# Shaping a minibinder against a DUF2380 protein

The binder covers a surface made largely of loops, with neighboring strands and helices, on a DUF2380 domain-containing protein from Methylococcaceae. All structures and binding outcomes here come from computational prediction, not from laboratory measurement.

The target, possibly one domain of the full protein: MKIIGLILAVYLAFSHPVNAAPRIAVLNFELRDITTLPNTPNELTRTASMKPLLEQAISKLGDYEIVQININEQNAATAGAGYLFDFDEIAAKLGRQSGAEWVVVGRHSKGSFLYSYVMAHLIGVKTESLAGNYSVELKGTHQTVTERGVSALAKKLTARIMRLSNSAS

The 78-residue starting binder: MSERERHLEIARSIASKMTEEEALNLLKRIAAETEDSFHKESAEEMVRLIEEGEVDPKLGLIDILAGLMDFAAREAEQ

The predicted pose of the binder on its target:
């Protein structure tokens, strides 16, 4: 092998920087239930599953780094139900404290037994502002419906992150 | 008054004229007779929850009826 070919091969290997995968923090989803029905244990479990499902769906869609928010910091930052969903700058500060570039604040909005919405605010940590607001309808309560809806939400979130990351570069 | 609120009011009026047994039986009929697979599965799940004691029969009927009216209204807007 010519020495020039070896030098070029080494240069290309070192010219690939370690990929700075977008760092994304996903908060626990808040259940906002305005139905006439009591919250069943199954419904609480369903809403609780949305964070890990979303994290898994994001990881499957590309090279993303899931960053965990410190629970003590999250508890100190919130003033109550819905607070982090309503206040972009507070959610952004929480993300910065944990090294995230993006924060996903989730809400499961249940207005009917037949349908609900899984919603996400995408917060840019550097801009301290809302970068996207997404909603996917869930028709029914089956685990497969929830998984598919969360996967659709992940596609919307990651597409937005990639568009904004490419524009910034 | 929103369309959702009107549907709930109608459903409450229907349910107020029924016993718990009659409400459950109506839900079972809806599950058996509804052709839309999503609506059928939803009614079947509500029946299951009621029979397991997790949901009150009249509250379950109100929610299912209002939801069916919500979807019917969406189709009429097309």
């Amino acid at each position: 092998m010519k020495i020039i070919g070896l030098i070029l091969a080494v240069y290309l290997a070192f010219s690939h920087p370690v990929n700075a995968a977008p760092r994304i923090a996903v908060l626990n989803f808040e259940l906002r239930d305005i139905t006439t029905l009591p919250n069943t244990p199954n419904e609480l479990t369903r809403t609780a599953s949305m964070k890990p499902l979303l994290e898994q769906a994001i990881s499957k869609l590309g090279d993303y780094e899931i960053v965990q928010i410190n629970i003590n910091e999250q508890n100190a930052a919130t003033a109550g139900a819905g607070y982090l969903f309503d206040f972009d700058e507070i959610a952004a500060k929480l993300g910065r404290q944990s090294g995230a570039e993006w924060v996903v604040v989730g809400r499961h909005s249940k207005g009917s037994f037949l349908y609900s919405y899984v919603m996400a605010h995408l917060i840019g940590v550097k801009t301290e502002s809302l970068a996207g607001n997404y909603s996917v309808e869930l028709k029914g309560t089956h685990q497969t419906v929830t998984e598919r809806g969360v996967s659709a939400l992940a596609k919307k979130l990651t597409a937005r992150i990639m568009r904004l990351s490419n524009s910034a570069s | 008054m929103s369309e959702r609120e009107r549907h709930l009011e109608i459903a409450r009026s229907i349910a107020s004229k029924m016993t718990e047994e009659e409400a459950l039986n109506l839900l079972k009929r809806i599950a058996a007779e509804t052709e839309d697979s999503f609506h059928k599965e939803s009614a079947e799940e509500m029946v299951r929850l009621i029979e397991e004691g997790e949901v009150d029969p009249k509250l379950g009927l109100i929610d299912i009826l209002a939801g069916l009216m919500d979807f019917a209204a969406r189709e009429a807007e097309q």

At the start, binder helices 3 and 4 gather around target F113, L114 and Y115, while binder R74 forms a salt bridge with target E137. Each trial alters the parent, meaning the best design so far. Residues belong to the binder unless marked as the target's.

## Trial 1: T34I and S42A

Do T34I and S42A undermine what the parent does well?

Yes, predicted binding is far worse, and both are dropped. In the parent, loop residue T34 has no lasting target contact and S42 rests against target L114. The variant cannot be placed reliably, so contacts cannot show which change is responsible.

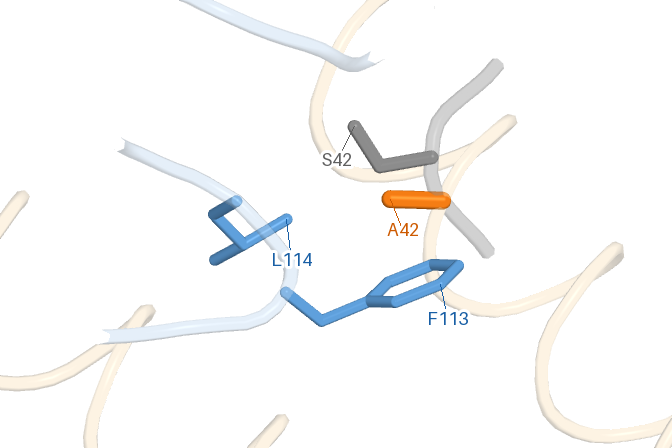
S42A near target F113 and L114, with the old side chain gray, the new one orange and target residues blue. Each close-up shows one of several predicted models, with close polar atoms joined by dashes; only those that persist from model to model count as bonds in the text.

## Trial 2: I64Y and R74Y

Do I64Y and R74Y tend to improve or spoil binding?

They are predicted to spoil it, and the parent stays. On helix 4, I64 lies against target F113 and L114, whereas Y64 only grazes the latter. Y74 gives up the salt bridge to target E137. The binder shifts, gaining a hydrogen bond from R12 to target T36 but pulling E45 and L49 off target F113. Added bulk, lost charge or both may be at fault.

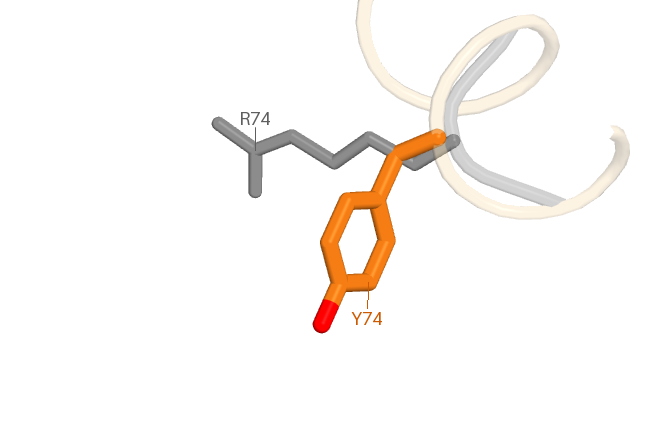
R74Y, with the old binder laid onto the new pose and no target residue near enough to draw.

## Trial 3: H39L and S42A

True or false: the H39L, S42A variant would outperform the parent?

True, it is predicted to bind better and becomes the parent. On helix 3, position 39 loses its faint touch on target L114, and position 42 switches from target L114 to F113. Alanine favors helices and may suit this nonpolar patch, but S42A was also in trial 1, and neither change is tested alone.

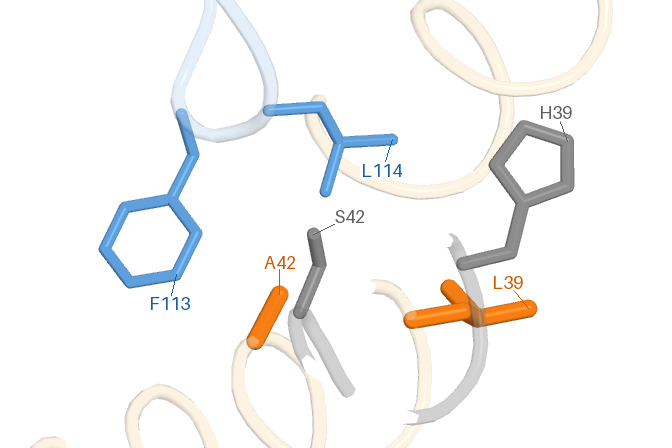
S42A and H39L with target F113 and L114.

## Trial 4: E45M and M46W

Do E45M and M46W undermine the parent's hold on the target?

Yes, severely, according to the prediction, so neither is kept. E45 and M46 on helix 3 both lie against target F113, and the variant has no dependable pose. Tryptophan may be too large beside that ring, although losing the glutamate could also matter.

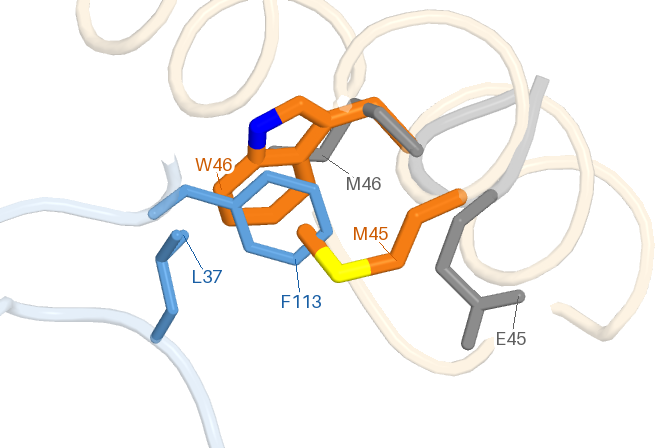
M46W and E45M laid onto the parent's pose, with target L37 and F113.

## Trial 5: M46Q and F71L

Would M46Q with F71L improve binding or spoil it?

The pair is expected to spoil it badly and is discarded. Q46 still meets target F113, but puts a polar amide against the ring. On helix 4, L71 retains target L114 and Y115 yet loses the contact F71 makes with target K139. Either change could weaken the nonpolar packing.

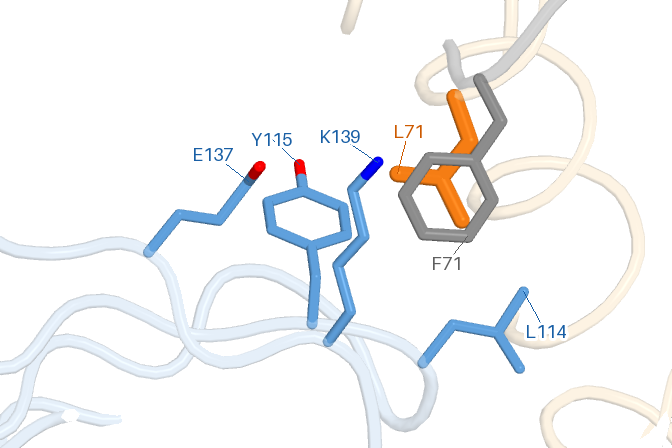
F71L with target L114, Y115, E137 and K139.

## Trial 6: L49F and G60V

True or false: L49F with G60V would bind better than the parent?

False, the computed result is far worse, and the parent stands. L49 on helix 3 sits against target T40 and F113, while G60 on helix 4 just brushes target L37. Both changes add bulk, so crowding is plausible, but there is no reliable pose to confirm it.

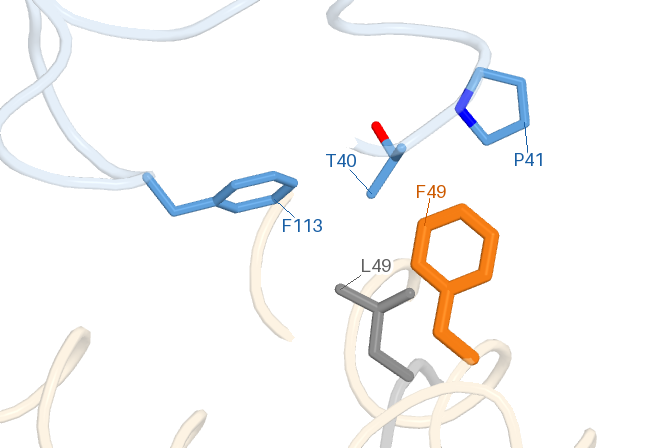
L49F with target T40, P41 and F113.

## Trial 7: E41Y and D70E

Do E41Y and D70E undercut what the parent achieves?

Yes, predicted binding falls sharply, and both are set aside. In the parent, E41 on helix 3 hydrogen-bonds to target H142, and D70 on helix 4 both touches and hydrogen-bonds to target Y115. Such bonds depend on reach and angle, which either change could upset, though the variant's placement is too uncertain to tell.

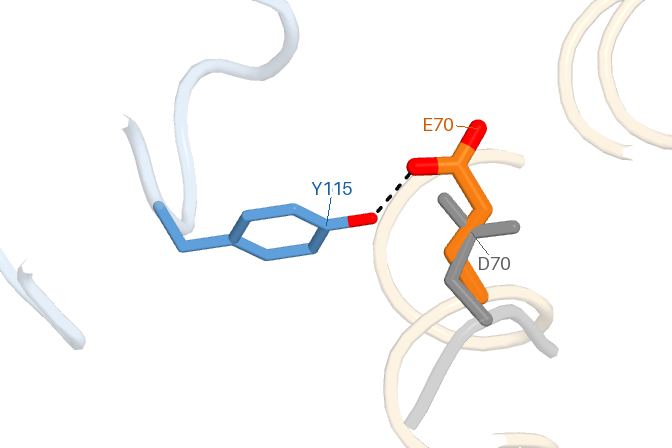
D70E with target Y115.

## Trial 8: G67A

Does G67A tend to improve or spoil binding?

It is predicted to spoil it greatly, so glycine stays. G67 on helix 4 lightly touches target S112 and L114. Alanine presses on target L114, as A42 now does, but other contacts vanish: V55 with target P38, I64 with target F113 and L68 with target L114. In this parent, the extra methyl group seems to disturb the surrounding fit.

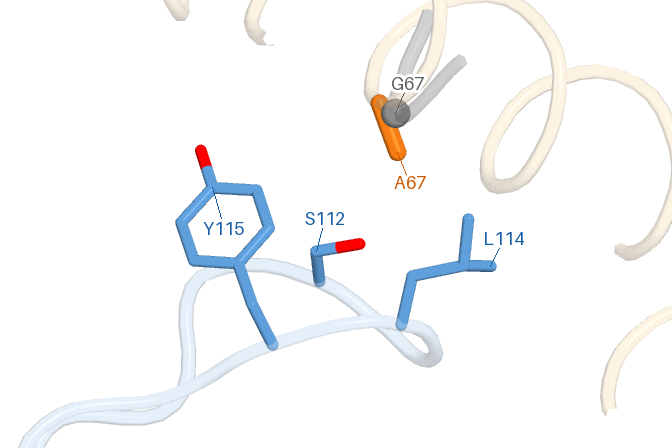
G67A with target S112, L114 and Y115.

## Trial 9: R74W

True or false: R74W would outperform the parent?

False, it is expected to underperform and is not kept. R74 leans on target Y115, hydrogen-bonds to target Y117 and pairs with target E137. Tryptophan touches target Y115 and E137 but makes neither polar interaction. As with tyrosine in trial 2, an aromatic ring appears a poor substitute for the positive charge.

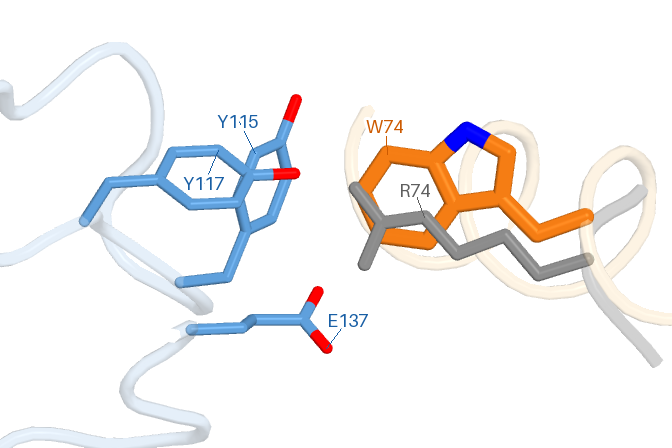
R74W with target Y115, Y117 and E137.

## Trial 10: F38D and E52S

Do F38D and E52S undermine the parent's strengths?

No, they are predicted to build on them, and both carry forward. On helix 3, F38 lies against target L114, K139 and G140. D38 instead meets target K139 and V145 and forms a salt bridge with target R148. D36 now pairs with target K139, and L39 settles against target L114 and K139.

Position 52 has no stable target contact before or after. Matching the target's positive charges is therefore the likelier explanation, although the changes are not separated.

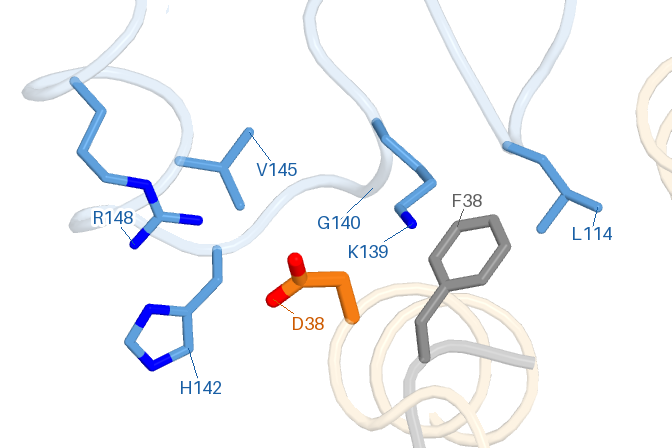
F38D with target L114, K139, G140, H142, V145 and R148.

## Trial 11: E41R

Is E41R likely to improve binding or spoil it?

It improves predicted binding and joins the parent. E41 by now only rests against target H142, whereas arginine keeps that contact and adds a hydrogen bond. Its long side chain may reach the histidine more readily, apparently outweighing the loss of contact between F71 and target L114.

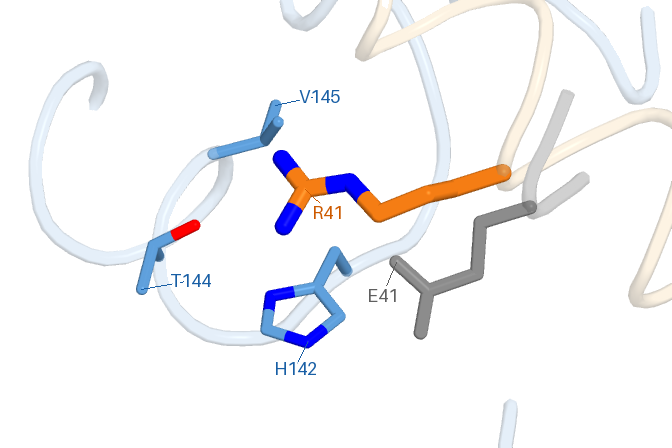
E41R with target H142, T144 and V145.

## Trial 12: G67A

True or false: G67A would outperform the parent that now carries R41?

False, it again falls far short in the prediction and is dropped. A67 fits against target L114 and Y115, D63 gains a hydrogen bond to target S112, and F71 regains target L114. However, I64 again leaves target F113. The contacts alone do not explain so large a decline.

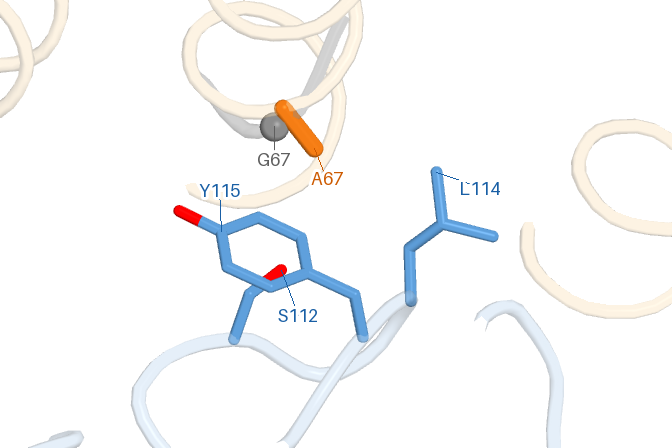
G67A beside target S112, L114 and Y115.

## Trial 13: R4L and D38L

Do R4L and D38L undermine what the parent does well?

Yes, modelled binding is far worse, and the parent is unchanged. R4 on helix 1 hydrogen-bonds to the backbone of target G111, and D38 pairs with target R148. Leucine can do neither, so either loss may contribute, but no trustworthy pose emerges.

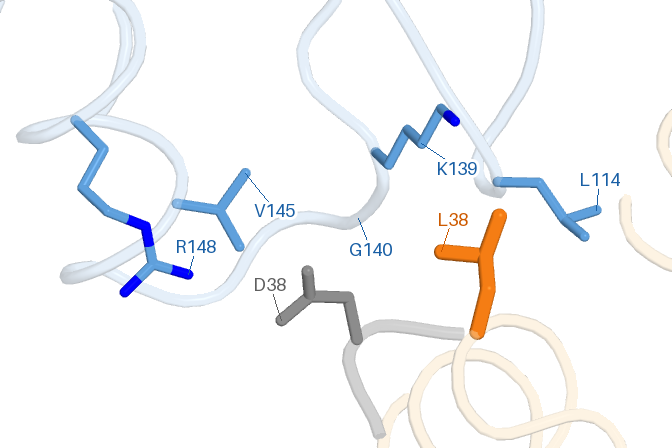
D38L with target L114, K139, G140, V145 and R148.

## Trial 14: A43L and G67A

Do A43L and G67A together improve or spoil binding?

They are predicted to improve it, and both are kept. On helix 3, A43 has no lasting target contact, but L43 reaches target L114. A67, D63 and F71 make the same gains as in trial 12. In exchange, D36 and D38 lose target K139, L39 loses target L114, and R74 comes close to the like charge of target K139.

This variant differs from that of trial 12 only by A43L, so leucine makes the difference when A67 is present, perhaps by completing the packing around target L114. A43L is never tried alone.

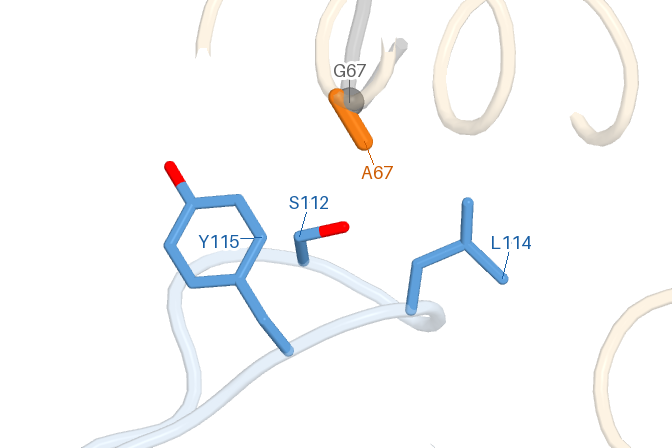
G67A alongside target S112, L114 and Y115.

## Trial 15: L49F and D63E

True or false: L49F with D63E would beat the parent?

False, it is predicted to do far worse, and both changes are dropped. F49 keeps leucine's contacts with target T40 and F113. On helix 4, D63 hydrogen-bonds to target S112 and the backbone of target F113, whereas the longer E63 loses both bonds and turns to target T36. That loss is a plausible cause, but L49F, also present in trial 6, may share the blame.

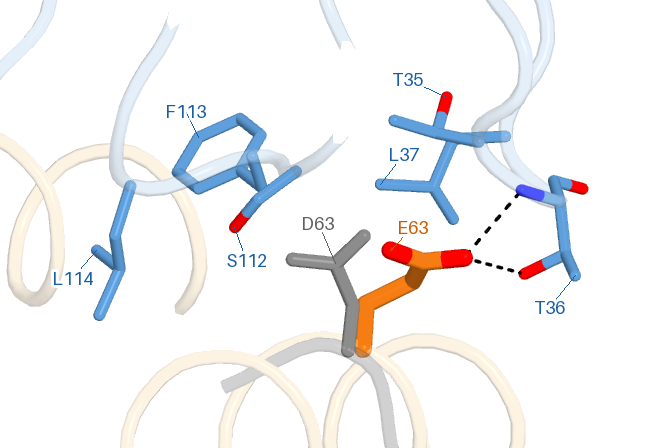
D63E with target T35, T36, L37, S112, F113 and L114.

## Trial 16: D38S and D70N

Do D38S and D70N undermine the parent's hold?

Yes, predicted binding is worse, and neither is kept. S38 loses the salt bridge to target R148, and N70 only skims target Y115, without the hydrogen bond. R4 gains packing and a backbone hydrogen bond with target I34, seemingly too little to offset removing the two carboxylates.

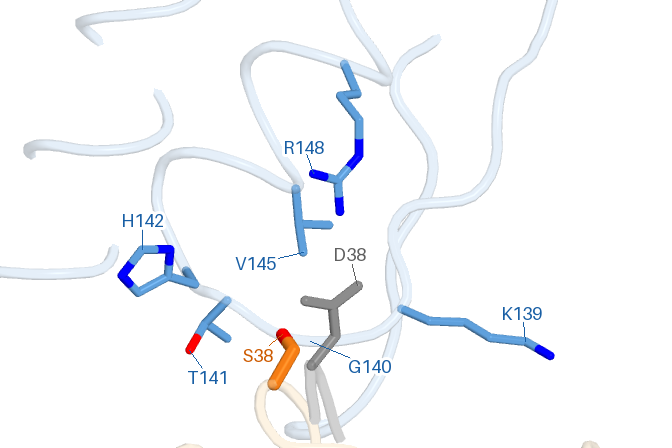
D38S with target K139, G140, T141, H142, V145 and R148.

## The final design

The best design comes from trial 14 and carries F38D, H39L, E41R, S42A, A43L, E52S and G67A. It is predicted to bind far better than the start, with a confidently modelled interface.

Its sequence: MSERERHLEIARSIASKMTEEEALNLLKRIAAETEDSDLKRALEEMVRLIESGEVDPKLGLIDILAALMDFAAREAEQ

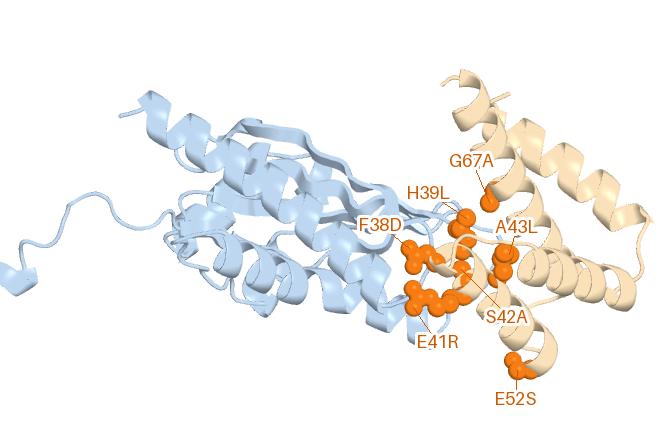
The final complex, with the target pale blue, the binder pale orange and side chains that differ from the start as orange spheres.

## What this target wants from a binder

The predictions favor a close, mostly nonpolar fit around target F113 and L114. E45, M46 and L49 cover the phenylalanine, while L43, I64, A67 and F71 surround the leucine. Alanine at 67 is favored only in the variant that also has L43.

Around that center, they favor polar side chains of suitable length and charge. Aspartate serves at 38 for target R148, at 63 for target S112 and the F113 backbone, and at 70 for target Y115. Arginine serves at 4 for the backbone of target G111, at 41 for target H142 and T144, and at 74 for target E137. Of these, only 41 and 74 are tested by single changes.

The predictions disfavor aromatic residues at 74 and G67A on its own. On the weaker evidence of paired changes, they also discourage bulkier residues at 46, 49, 60 and 64, a smaller one at 71, and lengthening or neutralizing the interface aspartates.